A protein surface that mixes oily and polar groups asks a binder to cover the first without leaving the second short of hydrogen-bond partners. The DUF6916 domain-containing protein from Shewanella presents such a mixture. Its strands carry the hydrophobic W82, L83, F84, V96 and I97 together with the polar N98, R99 and E100, and a loop contributes L8, P9 and I10. The binder here is a nanobody of 118 residues. All structures and outcomes are computational predictions, and none comes from an assay.

The target sequence is: MIDQANNLPIPSYQTFKQLIGKTVNVEDPQGNHLELIIDEIVTGSAHNQNYESFTTRLKDTLPNRVPQGCYTFSHPIIGKQWLFCSAISATQYEIVINREVEL

The starting nanobody is: EVQLVESGGGLVQPGGSLRLSCTASGMDGIILAMGWYRQAPGNQRELAATIFINGRLNYADSVKGRFTISRDKNTVYLQMNSLKPEDTAVYYCHLYYFKRGTGQFDYWGQGTQVTVSS

This is the structural model for those sequences.
Amino acid sequence: MIDQANNLPIPSYQTFKQLIGKTVNVEDPQGNHLELIIDEIVTGSAHNQNYESFTTRLKDTLPNRVPQGCYTFSHPIIGKQWLFCSAISATQYEIVINREVEL
Amino acid sequence: EVQLVESGGGLVQPGGSLRLSCTASGMDGIILAMGWYRQAPGNQRELAATIFINGRLNYADSVKGRFTISRDKNTVYLQMNSLKPEDTAVYYCHLYYFKRGTGQFDYWGQGTQVTVSS
């Protein structure tokens, strides 16, 4: 079960930017929790006003070796968001997002 | 190129039923979730139902017990029973998609109008 998220399933670039330097809670499918720190956000070459392409880099203070997969990320700014997270190392992770700005 | 083709909207009387469908094509990755969001005039787009790759379902409280989401491969369905005037909205198909090496994407359908009225 996934609790109420923000208005869109994938948060916008501006929403993620508000998280730089902040700690987010990460919940796995078994209900285990851990914390990751949003380290930086880097835009890709396709990023513009109609199409957002960006990578959120996260770090762990402990070498938890979180396997890549979908997790529930939560913070008051984003609410609860179910996102795919890639493992780069025992303590480093990435969330790579590509979204059309649509309405 | 990813495409979403929606169908099934229309005009129904209160208490009636409609079944929405949305087929995703042009993907070379993994569908992580598919679902339906709705937007009434003057309101924000809000969740109706989502079905995830792991089989989990998420429904808005306002539709629980009346709406049923299901998925068959690249097609998601929303069975809407016991429709009320408050369900009147444009319903948008939503695709949450992952492509290895590129990352995750979301895509929106063009929307289909559901009107519940006498």

Both chains are numbered sequentially, without an antibody numbering scheme. Every replacement is in the nanobody, and each mutant is built from and compared with the working design, the best so far. The starting nanobody cannot be placed on the target with confidence.

The first mutant, Y107N in CDR3, ranks better and becomes the working design. The complex now has a defined arrangement, in which the new asparagine lies against the target's E100 and hydrogen-bonds to it. A short amide is a natural donor to a carboxylate, and it may fit where the longer tyrosine does not.

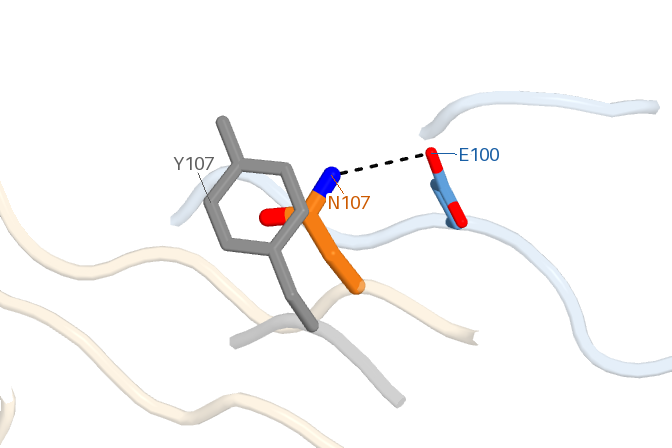
Y107N beside the target's E100, with the old side chain in gray, the new one in orange and target residues in blue. These views use one predicted model apiece and draw its polar contacts as dashes; the text goes by what most predictions agree on, which may be fewer bonds.

F105I, also in CDR3, ranks worse. The phenylalanine rests on the target's N98, whereas isoleucine finds no lasting partner. The nanobody moves, and its Y37, F52 and R56 lose contacts with the target's L8 and I2. A flat ring can lie against an amide in a way that a branched chain probably cannot.

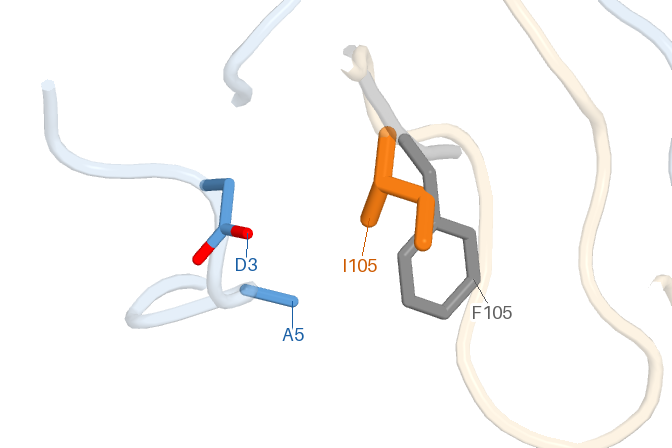
F105I near the target's D3 and A5, with the old binder laid onto the new pose.

L57I/K99S/N107Y is predicted to be severely damaging, and no reliable complex emerges. Neither L57 in CDR2 nor K99 in CDR3 holds the target steadily in the working design. Suspicion therefore falls on removing the asparagine that bonds to the target's E100, although this mutant does not isolate it.

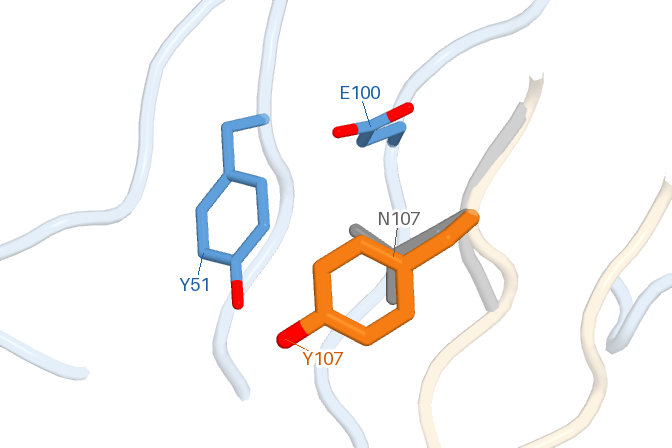
N107Y with the target's Y51 and E100, the mutant laid onto the earlier design's pose.

The CDR3 mutant Y96A/F105M/D106N ranks far worse and cannot be placed reliably. All three original residues work at the interface. Y96 touches the target's L8 and I10 and bonds to the backbone of W82, and F105 covers N98. D106 meets P9, I10 and R99, bonds to the backbone of I10, and pairs its main chain with N98 and E100. The blame cannot be apportioned.

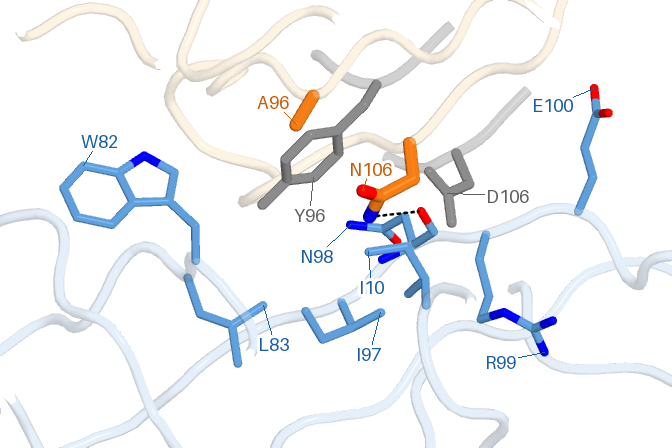
D106N and Y96A among the target's I10, W82, L83 and I97 to E100.

F98R in CDR3 is predicted to be damaging. The phenylalanine leans on the target's F84, while arginine instead bonds to the backbone of the target's N98. The nanobody repositions and loses its hold on L8 and I2 through Y37, F52 and R56. The new hydrogen bond seems poor compensation for an aromatic contact.

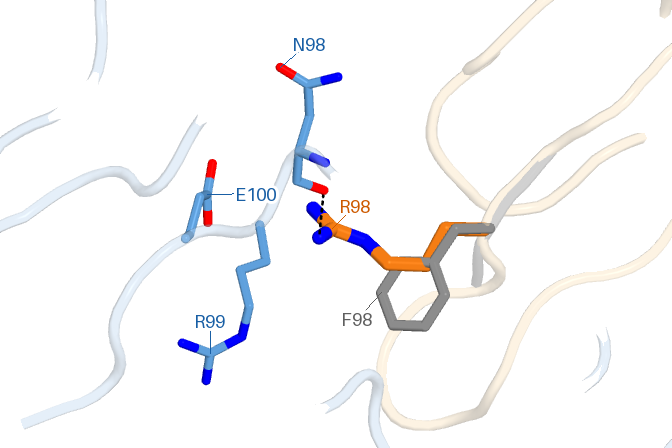
F98R near the target's N98, R99 and E100, with the old binder laid onto the new pose.

With F105Q alone, the design ranks far worse and its placement becomes uncertain. Glutamine might look like a good partner for the target's N98, amide to amide, but the result suggests that this position needs the broad nonpolar face of phenylalanine.

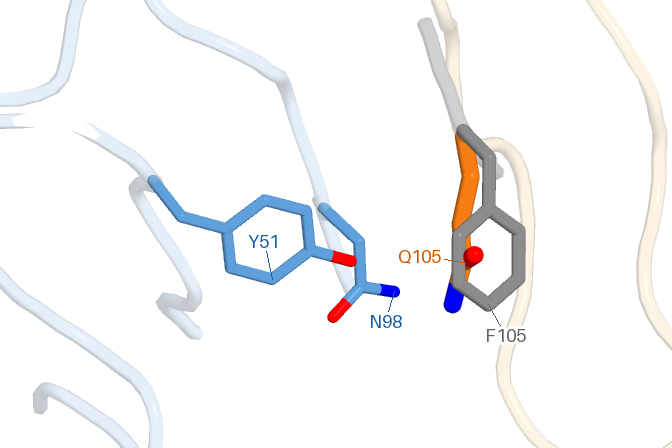
F105Q with the target's Y51 and N98, the mutant laid onto the earlier design's pose.

Y96F/T102S/F105N is predicted to be highly damaging, again without a dependable complex. It strips the hydroxyl from Y96, trims a CDR3 threonine that only grazes the target's V96 and N98, and puts an amide at 105. That replacement resembles F105Q and could be sufficient, though the others may contribute.

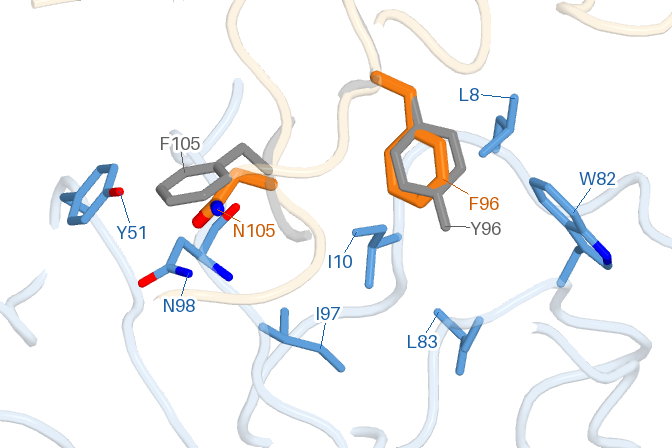
Y96F and F105N with the target's L8, I10, W82 and N98, the mutant laid onto the earlier design's pose.

L32M/F98Y/D106Y is predicted to be advantageous, and all three replacements enter the working design. Methionine in CDR1 keeps the leucine's contact with the target's W82, and Y98 keeps that with F84. Y106 gives up the aspartate's contact with P9 and its bond to I10, but spreads over I10, I97 and R99 while preserving the main-chain pairing. Elsewhere the nanobody's R45 reaches the target's E102, and some contacts with L8 lapse. Covering hydrophobic surface with the new ring at 106 is a plausible benefit, but the credit belongs to the set.

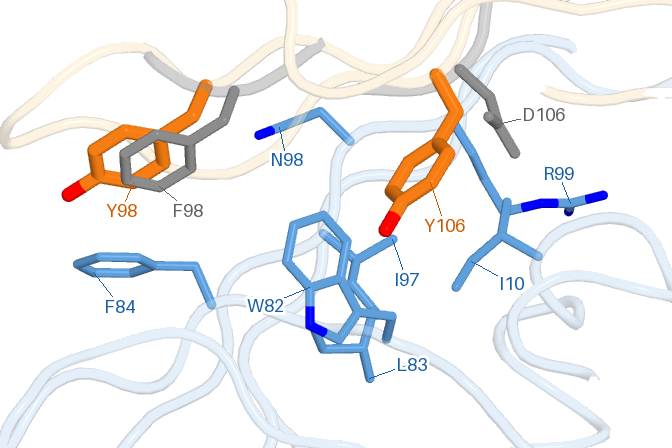
D106Y and F98Y with the target's I10, F84, I97, N98 and R99.

Y96F/Y98H/F105Y ranks worse, although every ring is replaced by another ring. H98 still meets the target's F84 and Y105 still meets N98, but F96 only brushes the W82 on which tyrosine rests. Contacts along the target's loop also rearrange, with the nanobody's Y37 moving from L8 and P9 to I10, and Y106 from I10 to P11. Aromatic character alone appears insufficient to preserve the fit.

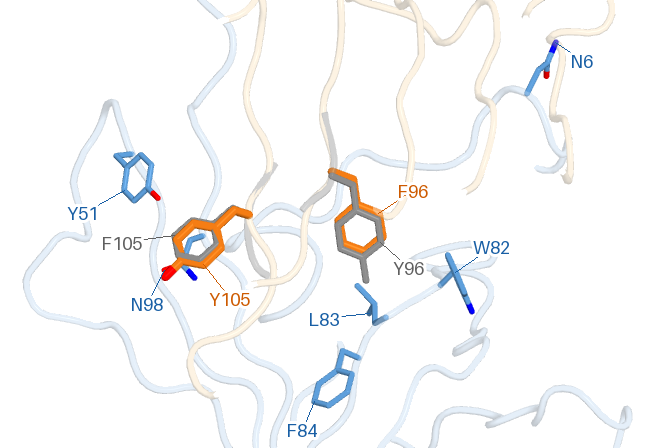
Y96F and F105Y with the target's Y51, W82, F84 and N98.

F52M/R56K/F105S ranks far worse. In CDR2, methionine retains the contact with the target's W82, and neither basic residue at 56 has a steady partner. Serine at 105 scarcely reaches I10 and N98. The nanobody settles differently, gaining CDR1 contacts with C70, W82 and F84 but losing others, including the bond from Q104's backbone to N98. Removal of the ring at 105 is a likely contributor.

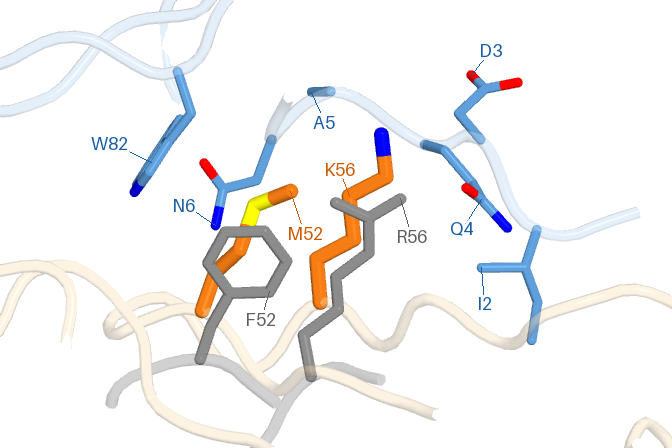
F52M and R56K near the target's I2 to N6 and W82.

R56Y/Y96L/G103S is predicted to be strongly damaging. Y56 gains contact with the target's I2 and D3, leucine takes over from tyrosine against W82, and serine in CDR3 skims V96 and N98 just as glycine does. The nanobody changes position, but these contacts do not explain the penalty. One possibility is that the loop needs glycine's backbone freedom at 103.

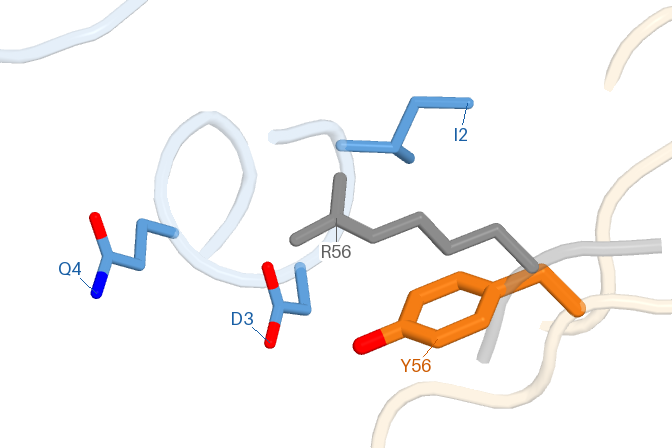
R56Y beside the target's I2, D3 and Q4.

R56I/G103S/F105G ranks far worse and yields no trustworthy arrangement. R56 has no lasting contact to lose, but the other replacements add a side chain beside the target's V96 and N98 and remove the ring that covers N98. Either could unsettle CDR3.

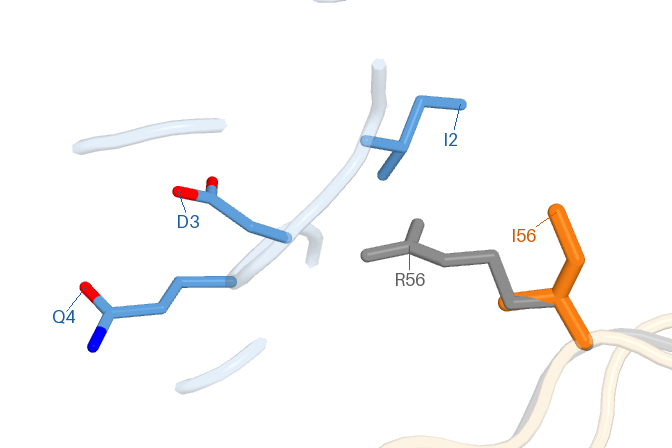
R56I near the target's I2, D3 and Q4, the mutant laid onto the earlier design's pose.

For M32L/Y106L/N107Y, the ranking is also far worse. Residue 32 moves from the target's W82 to C70. Leucine at 106 keeps I10 and R99 but loses I97 and the main-chain bond to E100, and tyrosine at 107 makes no steady contact. The neighboring framework residue W108 also lets go of E100, so this end of CDR3 appears to peel away.

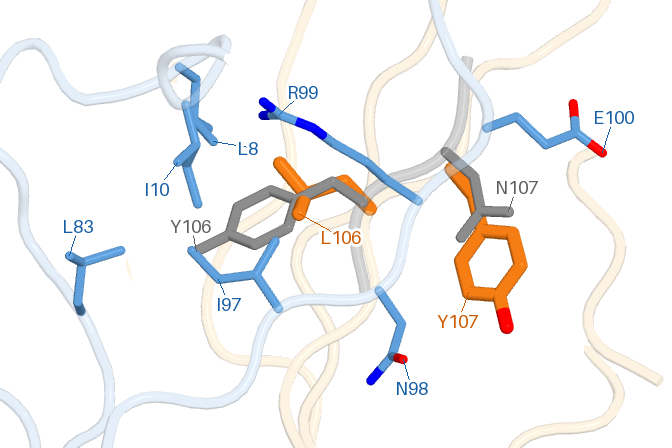
Y106L and N107Y with the target's I10, I97, R99 and E100.

The single replacement G103Y is predicted to be very damaging and leaves the complex unresolved. Glycine makes only glancing contact with the target's V96 and N98, yet that need not mean there is space to fill. Crowding or lost backbone freedom could explain this result, and would also fit both mutants containing G103S.

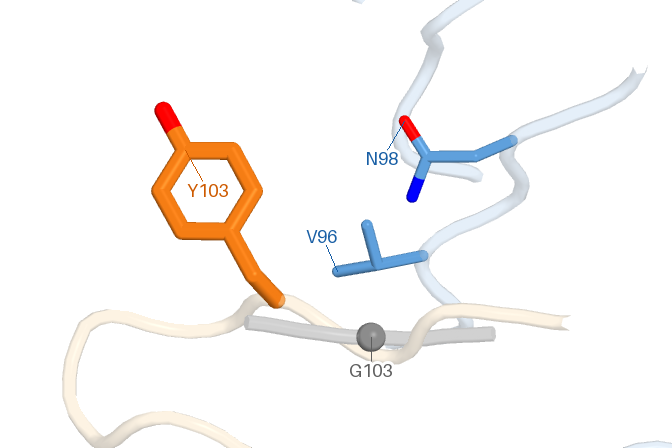
G103Y beside the target's V96 and N98.

Y106T ranks worse. Threonine preserves the main-chain bonds to the target's N98 and E100 and still touches I10, but it falls short of I97 and R99. This separates the residue's two roles, and suggests that a large side chain adds something beyond the backbone pairing.

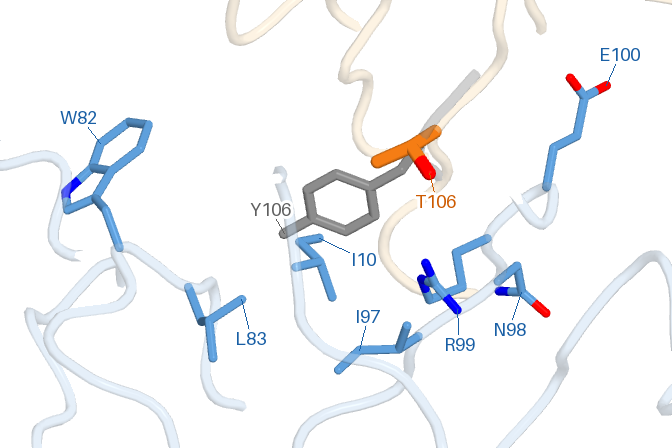
Y106T with the target's I10 and I97 to E100.

D28S/L57F/Y96T ranks better and is adopted as the working design. Positions 28 in CDR1 and 57 in CDR2 have no persistent target contact before or after, and threonine at 96 gives up the tyrosine's contact with the target's W82. The contacts do not account for the gain or single out a replacement. They do show that, in this combination, a ring at 96 is dispensable.

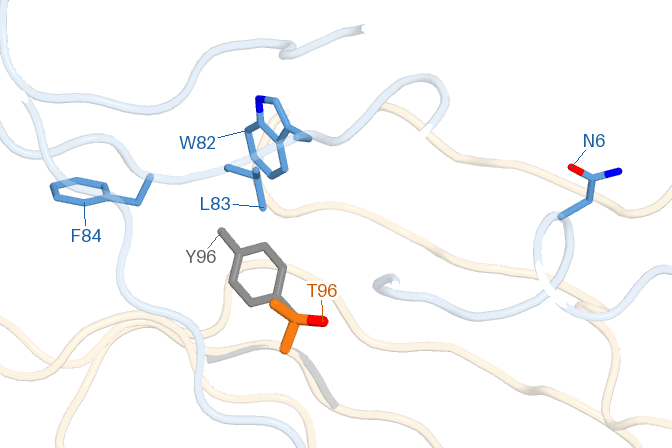
Y96T near the target's N6, W82, L83 and F84.

F105M, now on its own, is predicted to be damaging. Methionine still lies on the target's N98, but the nanobody shifts. Its M32 gains contacts with C70, W82 and L83, while I53 leaves W82 and Y106 loses both I97 and its backbone bond to N98. A flexible chain can apparently touch the same residue without holding the loop as phenylalanine does.

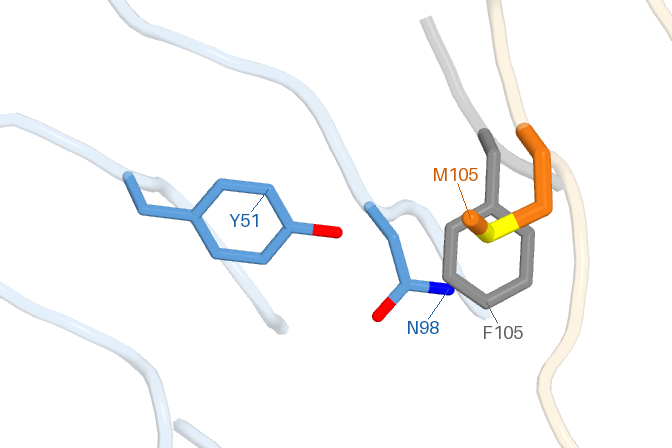
F105M with the target's Y51 and N98.

N107Y by itself ranks far worse. Tyrosine loses the asparagine's hydrogen bond and close fit with the target's E100 and finds no substitute. The main-chain bond from Y106 to E100 also goes, as do contacts from the nanobody's Y37 and H94 to L8 and P9. The asparagine thus seems to steady the interface beyond its own contact, which may explain much of the damage in the earlier mutants containing N107Y.

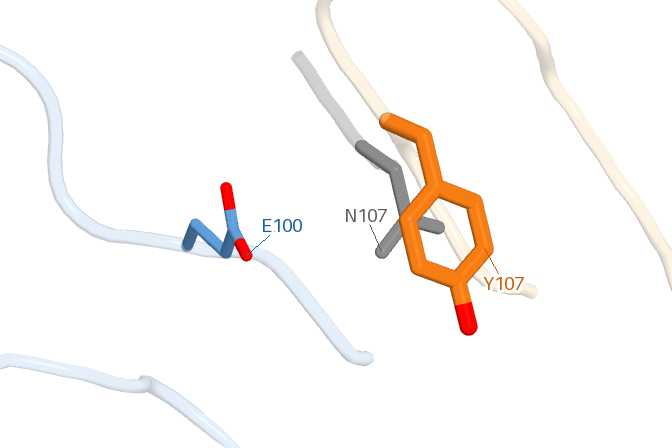
N107Y beside the target's E100.

The best design overall carries D28S/L32M/L57F/Y96T/F98Y/D106Y/Y107N. It ranks far better than the starting nanobody, and its interface is predicted with confidence.

Its sequence is: EVQLVESGGGLVQPGGSLRLSCTASGMSGIIMAMGWYRQAPGNQRELAATIFINGRFNYADSVKGRFTISRDKNTVYLQMNSLKPEDTAVYYCHLTYYKRGTGQFYNWGQGTQVTVSS

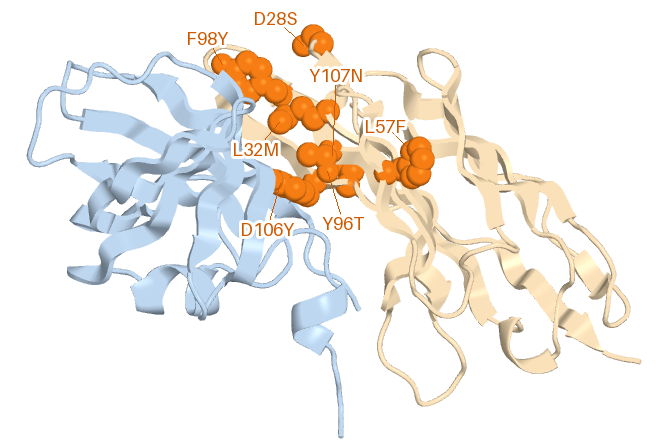
The whole final complex, with the target in pale blue, the binder in pale orange and the side chains that differ from the start as orange spheres.

For this target, the predictions favor a CDR3 that lies along the strand from V96 to E100, pairing backbone to backbone through the nanobody's Q104 and Y106, with further hydrogen bonds from T102 and W108. On that stretch they favor glycine at 103, phenylalanine at 105 against the target's N98, a large ring at 106 across I10, I97 and R99, and asparagine at 107 bonded to E100. Around it, the modelled interface relies on mostly nonpolar contacts: the nanobody's Y98 on the target's F84, its M32, F52 and I53 on W82, and its Y37, H94 and W108 on the loop at L8 and P9.

The predictions argue against bulk at 103, an aliphatic or polar substitute at 105, a small side chain such as threonine at 106, tyrosine at 107 and arginine at 98. The replacements at 28, 32, 57, 96 and 98 arrive only in groups, so their individual worth remains open.